User: The target is large ribosomal subunit protein bL21 from Amygdalobacter: MYAIIATGGKQYRVAVGEDVFVEKLELEAGQSVELAVLAISDENGLHLQDQLQNSKVVASVVKQGKNKKIYVMRYTPKKRSKRKQGHRQPYTRLHIESITL

The starting nanobody is: QVKLQQSGGGLVQPGGSLRLSCAASESLDNFQIVGWYRQAPGNQRELVATIFKGGLIHYADSVKGRFTISRDNAKNTVYLQMNNLEPGDTAVYYCNLLRVTGLSGKYQYWGQGTQVTVSS

Computed backbone of the complex, before any changes:
Amino acid sequence: MYAIIATGGKQYRVAVGEDVFVEKLELEAGQSVELAVLAISDENGLHLQDQLQNSKVVASVVKQGKNKKIYVMRYTPKKRSKRKQGHRQPYTRLHIESITL
Amino acid sequence: QVKLQQSGGGLVQPGGSLRLSCAASESLDNFQIVGWYRQAPGNQRELVATIFKGGLIHYADSVKGRFTISRDNAKNTVYLQMNNLEPGDTAVYYCNLLRVTGLSGKYQYWGQGTQVTVSS
Repeated sequence: MYAIIATGGKQYRVAVGEDVFVEKLELEAGQSVELAVLAISDENGLHLQDQLQNSKVVASVVKQGKNKKIYVMRYTPKKRSKRKQGHRQPYTRLHIESITL
Repeated sequence: QVKLQQSGGGLVQPGGSLRLSCAASESLDNFQIVGWYRQAPGNQRELVATIFKGGLIHYADSVKGRFTISRDNAKNTVYLQMNNLEPGDTAVYYCNLLRVTGLSGKYQYWGQGTQVTVSS
């Protein structure tokens, strides 16, 4: 059994007991959150729209963090150089507590 | 407000083909799901086909192998190619776009509907 949820403009396939790393949410560690459910798949197939009317996907916030540094390339007019700048993308780590159809 | 303009449809004989179009007033990348539904007289509206932003495509069993959903992001348009049409495909067809806002806000936008009639 899995669900497809959407947050931060992205979609994630999730199952109960998994951790997912999503675009930062303004939530505190330990807080529970209901996620927007787009689909749930079980032994009876894929469930959409009207079949999701009473569905829930509940997650808890494990932590707020930042991804691994990425490099930003810059052009310097008098010389060409590769400039390394640390830029870490914020994320929220969620633990999937339940998927209810 | 998102606006959807549908085109296509009409009367066709069994075994015939039609192509439905749905042009959106903004980028299709703003939506998590784009798709087509239909409603025959006296029935509930039913899912026909959807495309998830992540690329997953789903068809109702009754149309699988006969219908093909596609999208053209440059034209902000969703298509439904309907082949080997049957009288049971007679319905009003609606395009539907679903957007998620905030944590769990789901918003759907519907086209005006187009009649498809399959009769001998």

Where do they meet?

Expert: Mostly along the target's strands and loops. Numbering each chain sequentially, binder Phe52 lies against target Ile4, Gln11, Leu38, Ala39 and Leu48, while binder Leu103 reaches target Leu25 and Val33. Target Gln11 and Gln49 offer hydrogen bonds. All structures and binding effects here are computed rather than measured.

User: Each round compares a nanobody variant with the parent, the best design so far. Does swapping Gly54 to Asp tighten the hold?

Expert: Seemingly not; the predicted grip stays similar, and the parent stays. This CDR2 position loses its backbone hydrogen bond to target Gln11, and binder Gln32 and Phe52 shed some contacts, at little apparent cost.

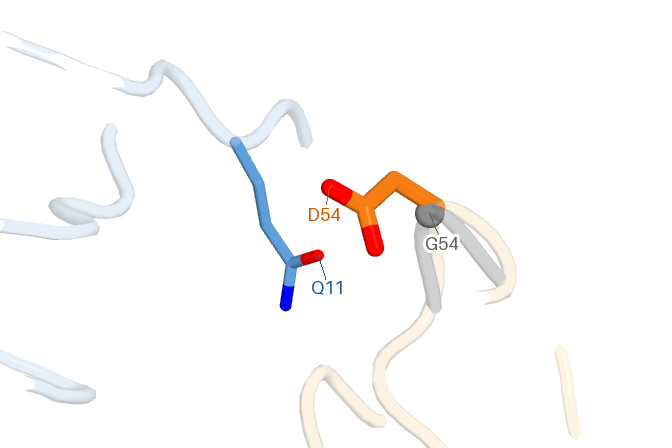
Gly54 to Asp beside target Gln11, with the old side chain gray, the new one orange and target residues blue. Here and below, any dashes link polar atoms that lie close in one sampled model; a bond that most other predictions lack is treated as absent in the text.

User: Does Gln32 to Ile raise, lower or preserve binding?

Expert: It lowers predicted binding sharply and is dropped. In CDR1, Gln32 rests against target Ala6 and Leu38 and hydrogen-bonds to target Gln11 and the Gly9 backbone. The variant cannot be placed reliably, perhaps because isoleucine's side chain forms no hydrogen bonds.

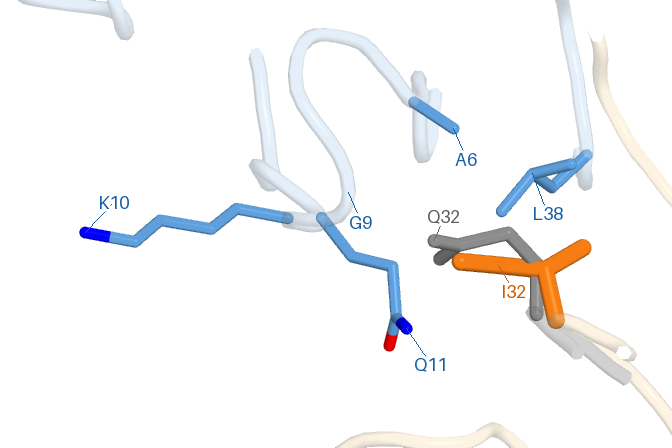
Gln32 to Ile, with target Ala6, Gly9, Gln11 and Leu38.

User: What is the expected effect of Phe52 to Pro?

Expert: It is expected to diminish binding greatly, so the parent stays. No dependable pose emerges. Proline removes the CDR2 aromatic ring covering the greasy patch around target Ile4 and Leu38, and may also distort the backbone.

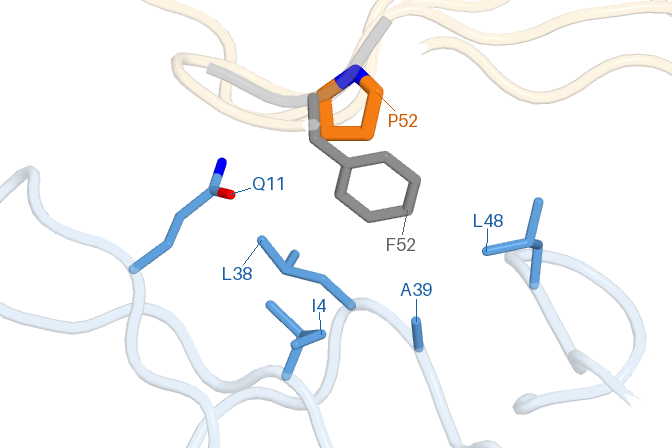
Phe52 to Pro, with target Ile4, Gln11, Leu38, Ala39 and Leu48.

User: How does Gln32 to Phe compare with the parent?

Expert: Its predicted affinity falls far short, and it is discarded. Its placement is uncertain too. Like isoleucine, phenylalanine lacks a polar tip, suggesting that hydrophobic bulk cannot replace the hydrogen bond to target Gln11.

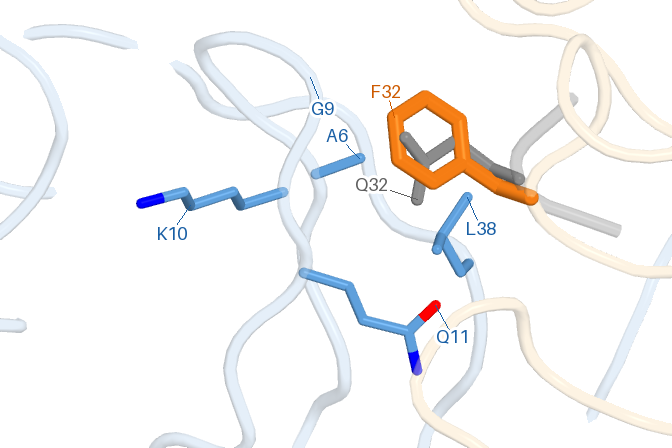
Gln32 to Phe, with target Ala6, Gly9, Gln11 and Leu38.

User: Would Gln32 to Glu, Gly54 to Asp and Leu56 to Phe together compromise the hold?

Expert: Unlikely; the hold is predicted to tighten, making this the new parent. Glu32 loses the bond to target Gly9 but keeps its hydrogen bonds to target Gln11 and its packing against Ala6 and Leu38, as suits a polar side chain shaped like glutamine. Asp54 again gives up its backbone bond. Phe56 in CDR2, like leucine, only grazes target Ile4 and Leu46. These contacts don't explain the gain, and no single swap can be credited.

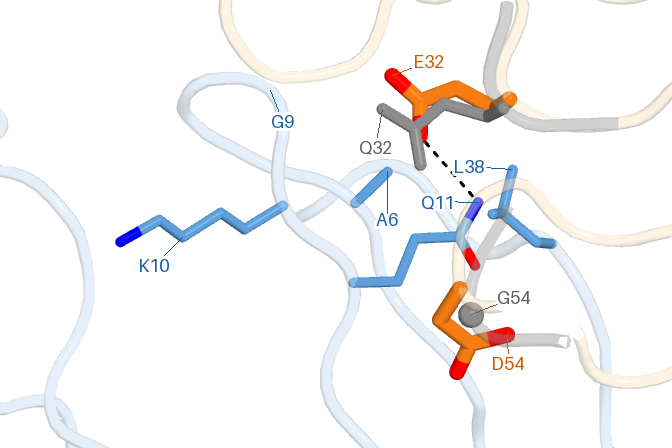
Gln32 to Glu and Gly54 to Asp, with target Ala6, Gly9, Gln11 and Leu38.

User: Does the Leu98 to Asp variant hold on more tightly?

Expert: Seemingly not; its predicted grip loosens drastically, and it is dropped. Leu98 in CDR3 only brushes target Leu38 and Gln49, yet the variant has no convincing pose. A charge here may be costly to bury or may unsettle the loop.

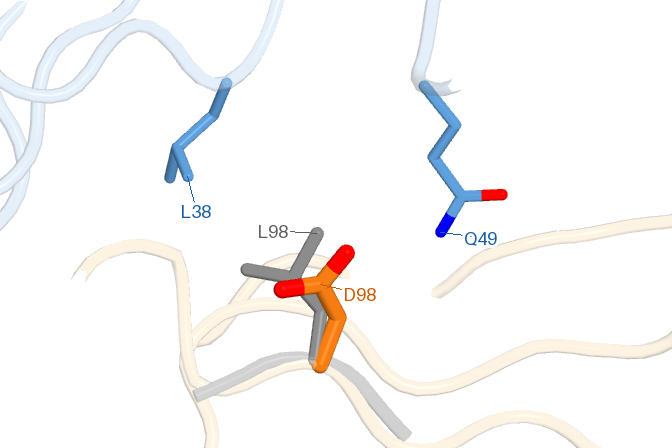
Leu98 to Asp laid onto the parent's pose, with target Leu38 and Gln49.

User: Does Thr50 to Val raise, lower or preserve binding?

Expert: It raises predicted binding and is carried forward. Both residues at this CDR2 position make only slight contact with target Leu48. Valine replaces a hydroxyl with a methyl, which may suit that nonpolar neighbor, though the contacts show no clear cause.

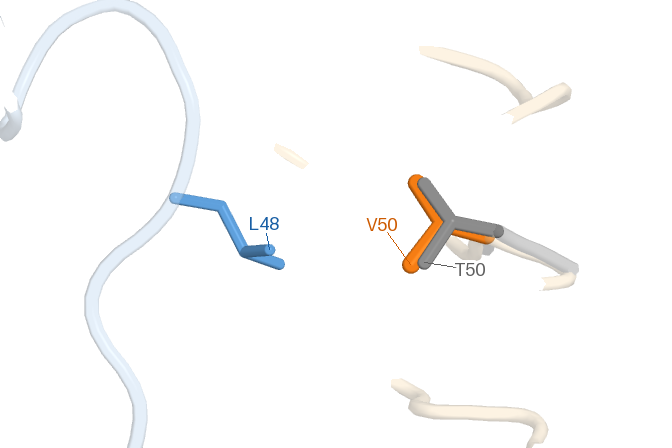
Thr50 to Val beside target Leu48.

User: What should I expect from Thr101 to Val?

Expert: Essentially no effect on binding is expected, so it is not kept. Neither CDR3 residue steadily touches the target. Binder Lys53 and Gln108 gain hydrogen bonds to target Gly9 and Gln49, respectively, without evident benefit.

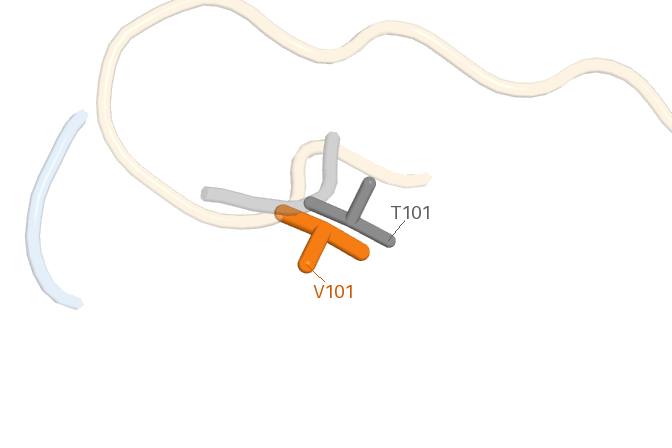
Thr101 to Val, with no target residue close enough to draw.

User: How does Val34 to Met compare with the parent?

Expert: It closely matches the parent's predicted affinity and is left out. Neither side chain at this CDR1 position engages the target, although binder Val50 now settles against target Leu48.

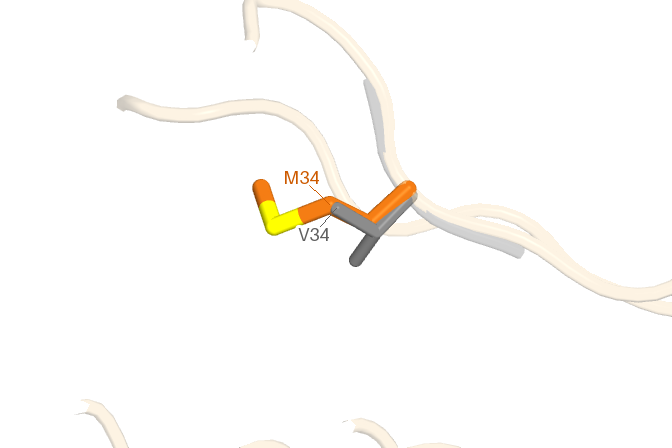
Val34 to Met, with no target residue nearby.

User: Would Phe56 to Trp compromise the hold?

Expert: Unlikely; the modelled hold is about the same, and Phe56 stays. The larger ring packs against target Ile4 and Leu46, where phenylalanine only skimmed Leu46. Binder Val50 gains contact with target Leu48, but binder Phe52 loses target Leu38, so the changes may cancel.

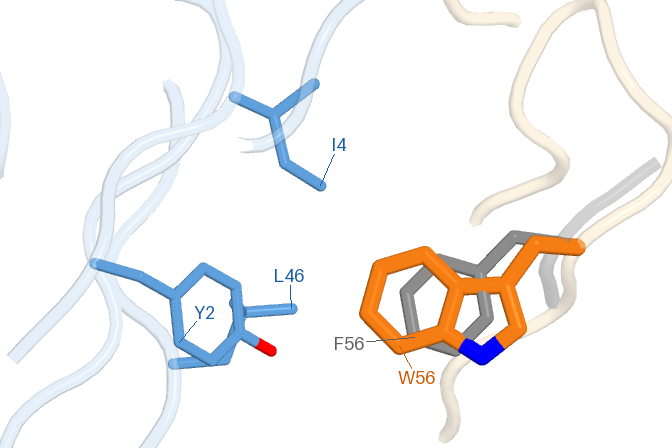
Phe56 to Trp, with target Tyr2, Ile4 and Leu46.

User: Does the Gln108 to Asp variant hold on more tightly?

Expert: Seemingly yes; predicted binding improves, and it becomes the parent. Gln108 in CDR3 hardly reached target Gln49 and Asp50, whereas Asp108 hydrogen-bonds to Gln49. Its short carboxylate may be better placed to accept that bond. Binder Phe52 and Trp110 gain packing against target Leu46 and Gln49, respectively, while binder Tyr37 loses its hydrogen bond to Gln49.

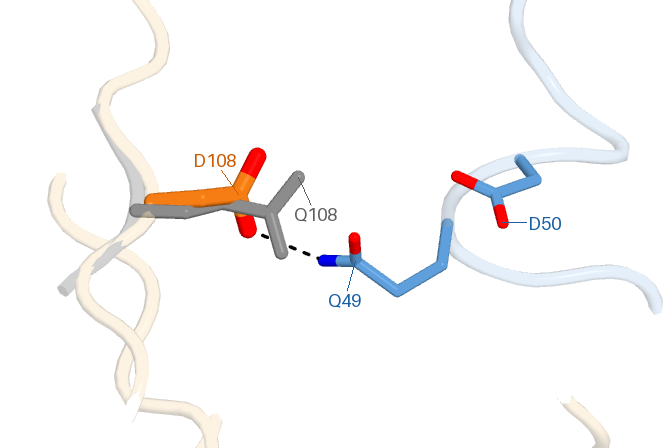
Gln108 to Asp, with target Gln49 and Asp50.

User: Does Gly105 to Thr raise, lower or preserve binding?

Expert: It preserves predicted binding, and the parent stands. This CDR3 position makes no lasting target contact with or without a side chain.

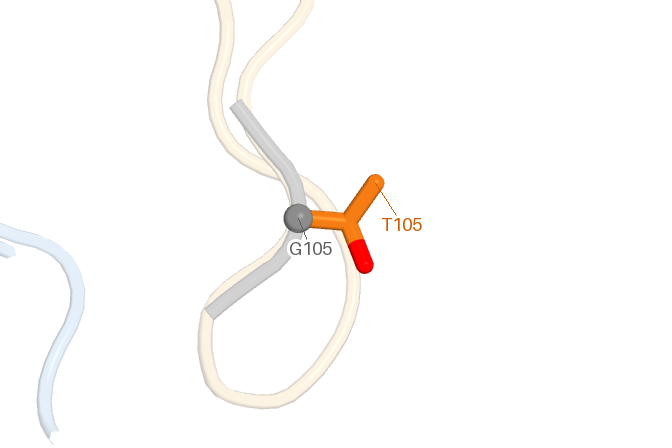
Gly105 to Thr, with no target residue in range.

User: What is the expected effect of combining Asp29 to Phe, Arg99 to Lys and Tyr107 to Glu?

Expert: Little change in binding is expected, and none is kept. Position 29 in CDR1 and both CDR3 positions lack steady target contacts before and after. Binder Ser104 picks up target Leu35, while binder Val100 loses target Ala6.

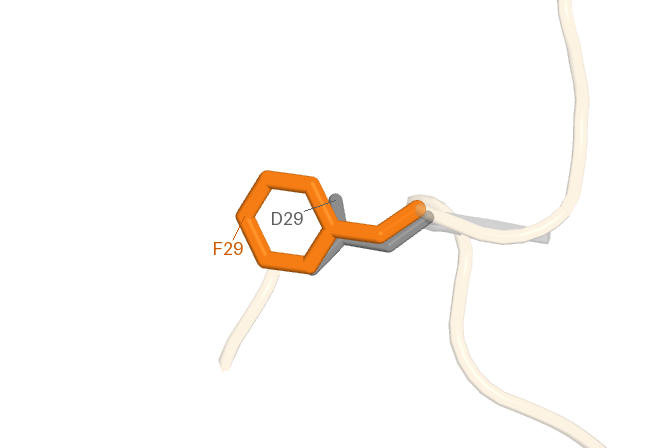
Asp29 to Phe, with no target residue nearby.

User: How does Arg99 to Lys alone compare with the parent?

Expert: It matches closely in predicted affinity, so Arg99 stays. The swap conserves a positive charge that makes no steady target contact. Binder Lys53 gains a hydrogen bond to the target Gly9 backbone, again without apparent advantage.

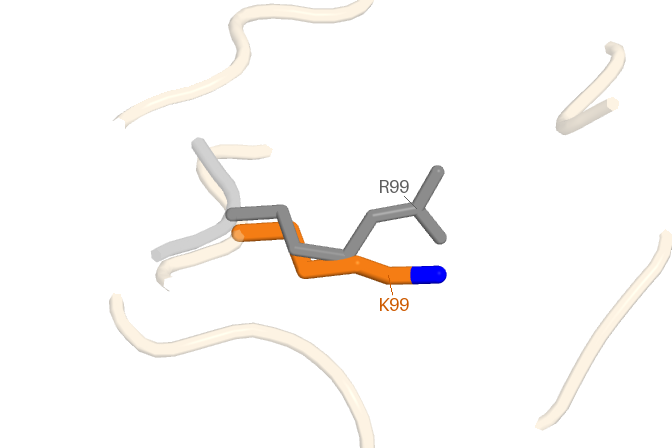
Arg99 to Lys, with no target residue close enough to draw.

User: Would Lys53 to Leu compromise the hold?

Expert: Likely yes; predicted binding weakens, and the swap is dropped. Both CDR2 residues only graze target Gly9 and Gln11, leaving the loss unexplained. Lysine's ability to bond with the Gly9 backbone, seen in some other rounds, might matter.

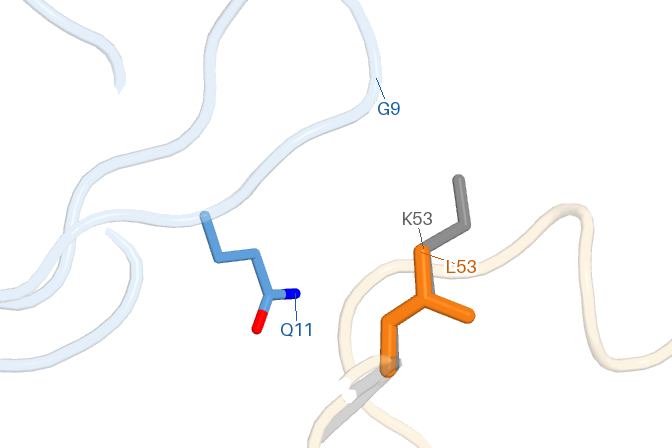
Lys53 to Leu, with target Gly9 and Gln11.

User: Does Asn96 to Gln tighten the grip?

Expert: Seemingly not; the predicted grip stays similar, and Asn96 remains. Either amide at this CDR3 position hydrogen-bonds to target Gln49. The salt bridge from binder Arg45 to target Asp50 disappears with little apparent penalty.

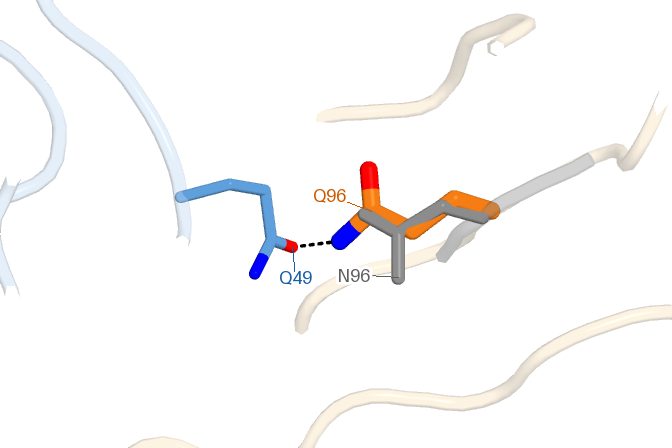
Asn96 to Gln beside target Gln49.

User: With Asp108 now in the parent, does Thr101 to Val raise, lower or preserve binding?

Expert: It again preserves predicted binding and is left out. The position still makes no stable target contact, so the extra hydrophobicity presumably has nothing to meet.

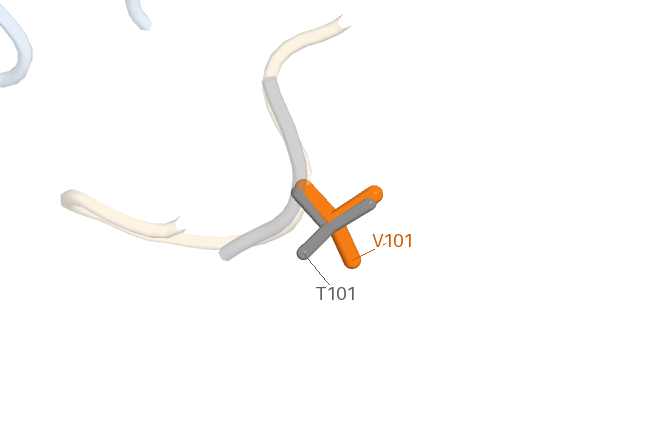
Thr101 to Val, with no target residue in range.

User: What is the expected effect of Leu103 to Lys?

Expert: It is expected to diminish binding and is discarded. Leu103 in CDR3 nestles against target Leu25 and Val33, and its backbone hydrogen-bonds to that of target Ala36. Lysine loses the bond and only skims this area, probably because its charge suits the nonpolar patch poorly.

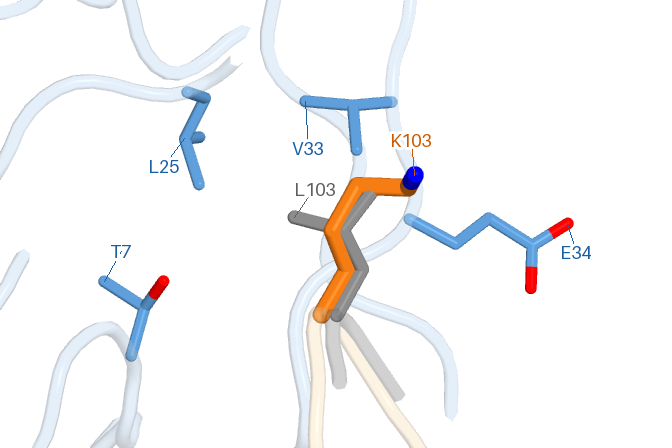
Leu103 to Lys, with target Thr7, Leu25, Val33 and Glu34.

User: How does combining Phe52 to Leu, Asn96 to Leu and Leu103 to Val compare with the parent?

Expert: It falls far short in predicted affinity, so the parent stays. No trustworthy pose remains. The swaps shrink the side chains covering both hydrophobic patches and remove an amide bonded to target Gln49. Any could contribute, and this round cannot separate them.

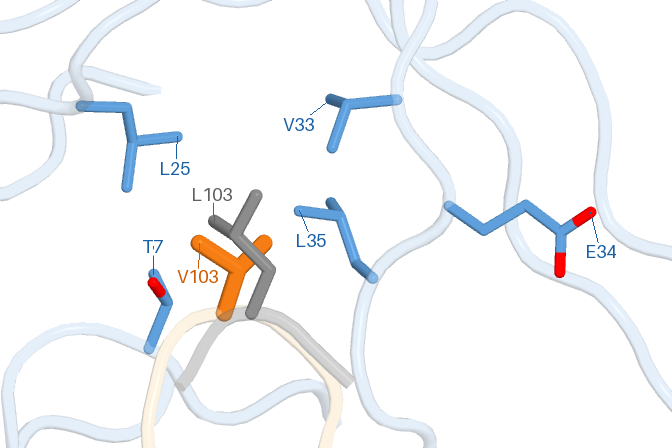
Leu103 to Val, with target Thr7, Leu25, Val33, Glu34 and Leu35.

User: Which design is best overall?

Expert: The one carrying Gln32 to Glu, Thr50 to Val, Gly54 to Asp, Leu56 to Phe and Gln108 to Asp. It is predicted to bind far better than the start, with moderate confidence in its interface.

Its sequence is: QVKLQQSGGGLVQPGGSLRLSCAASESLDNFEIVGWYRQAPGNQRELVAVIFKDGFIHYADSVKGRFTISRDNAKNTVYLQMNNLEPGDTAVYYCNLLRVTGLSGKYDYWGQGTQVTVSS

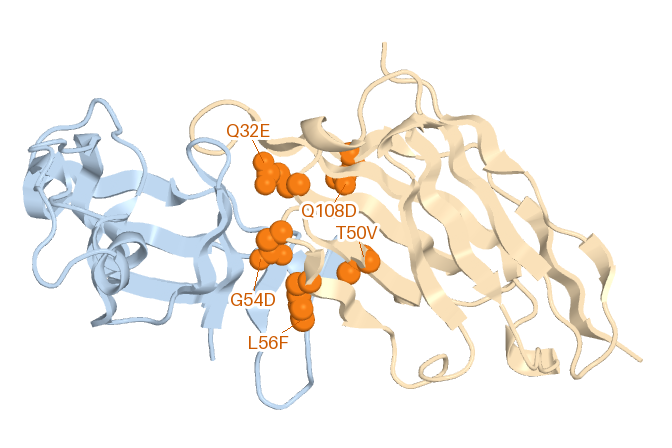
The whole final complex, with the target pale blue, the binder pale orange and side chains that differ from the start as orange spheres.

User: What does this target want from a binder?

Expert: The predictions favor covering two hydrophobic patches: binder Phe52's aromatic ring over target Ile4, Leu38, Ala39 and Leu46, and binder Leu103's aliphatic side chain over target Leu25 and Val33. Near target Leu48, they prefer valine to threonine at binder position 50.

They also favor polar partners for two target glutamines. Gln11 pairs with Glu or Gln at binder position 32, and Gln49 with binder Asp108 and an amide at 96.

In the binder, they argue against hydrophobic replacements at 32 or 53, proline at 52, aspartate at 98, lysine at 103, and trimming 52 and 103 while removing the amide at 96. Swaps at positions with no steady target contact leave predicted binding about where it was.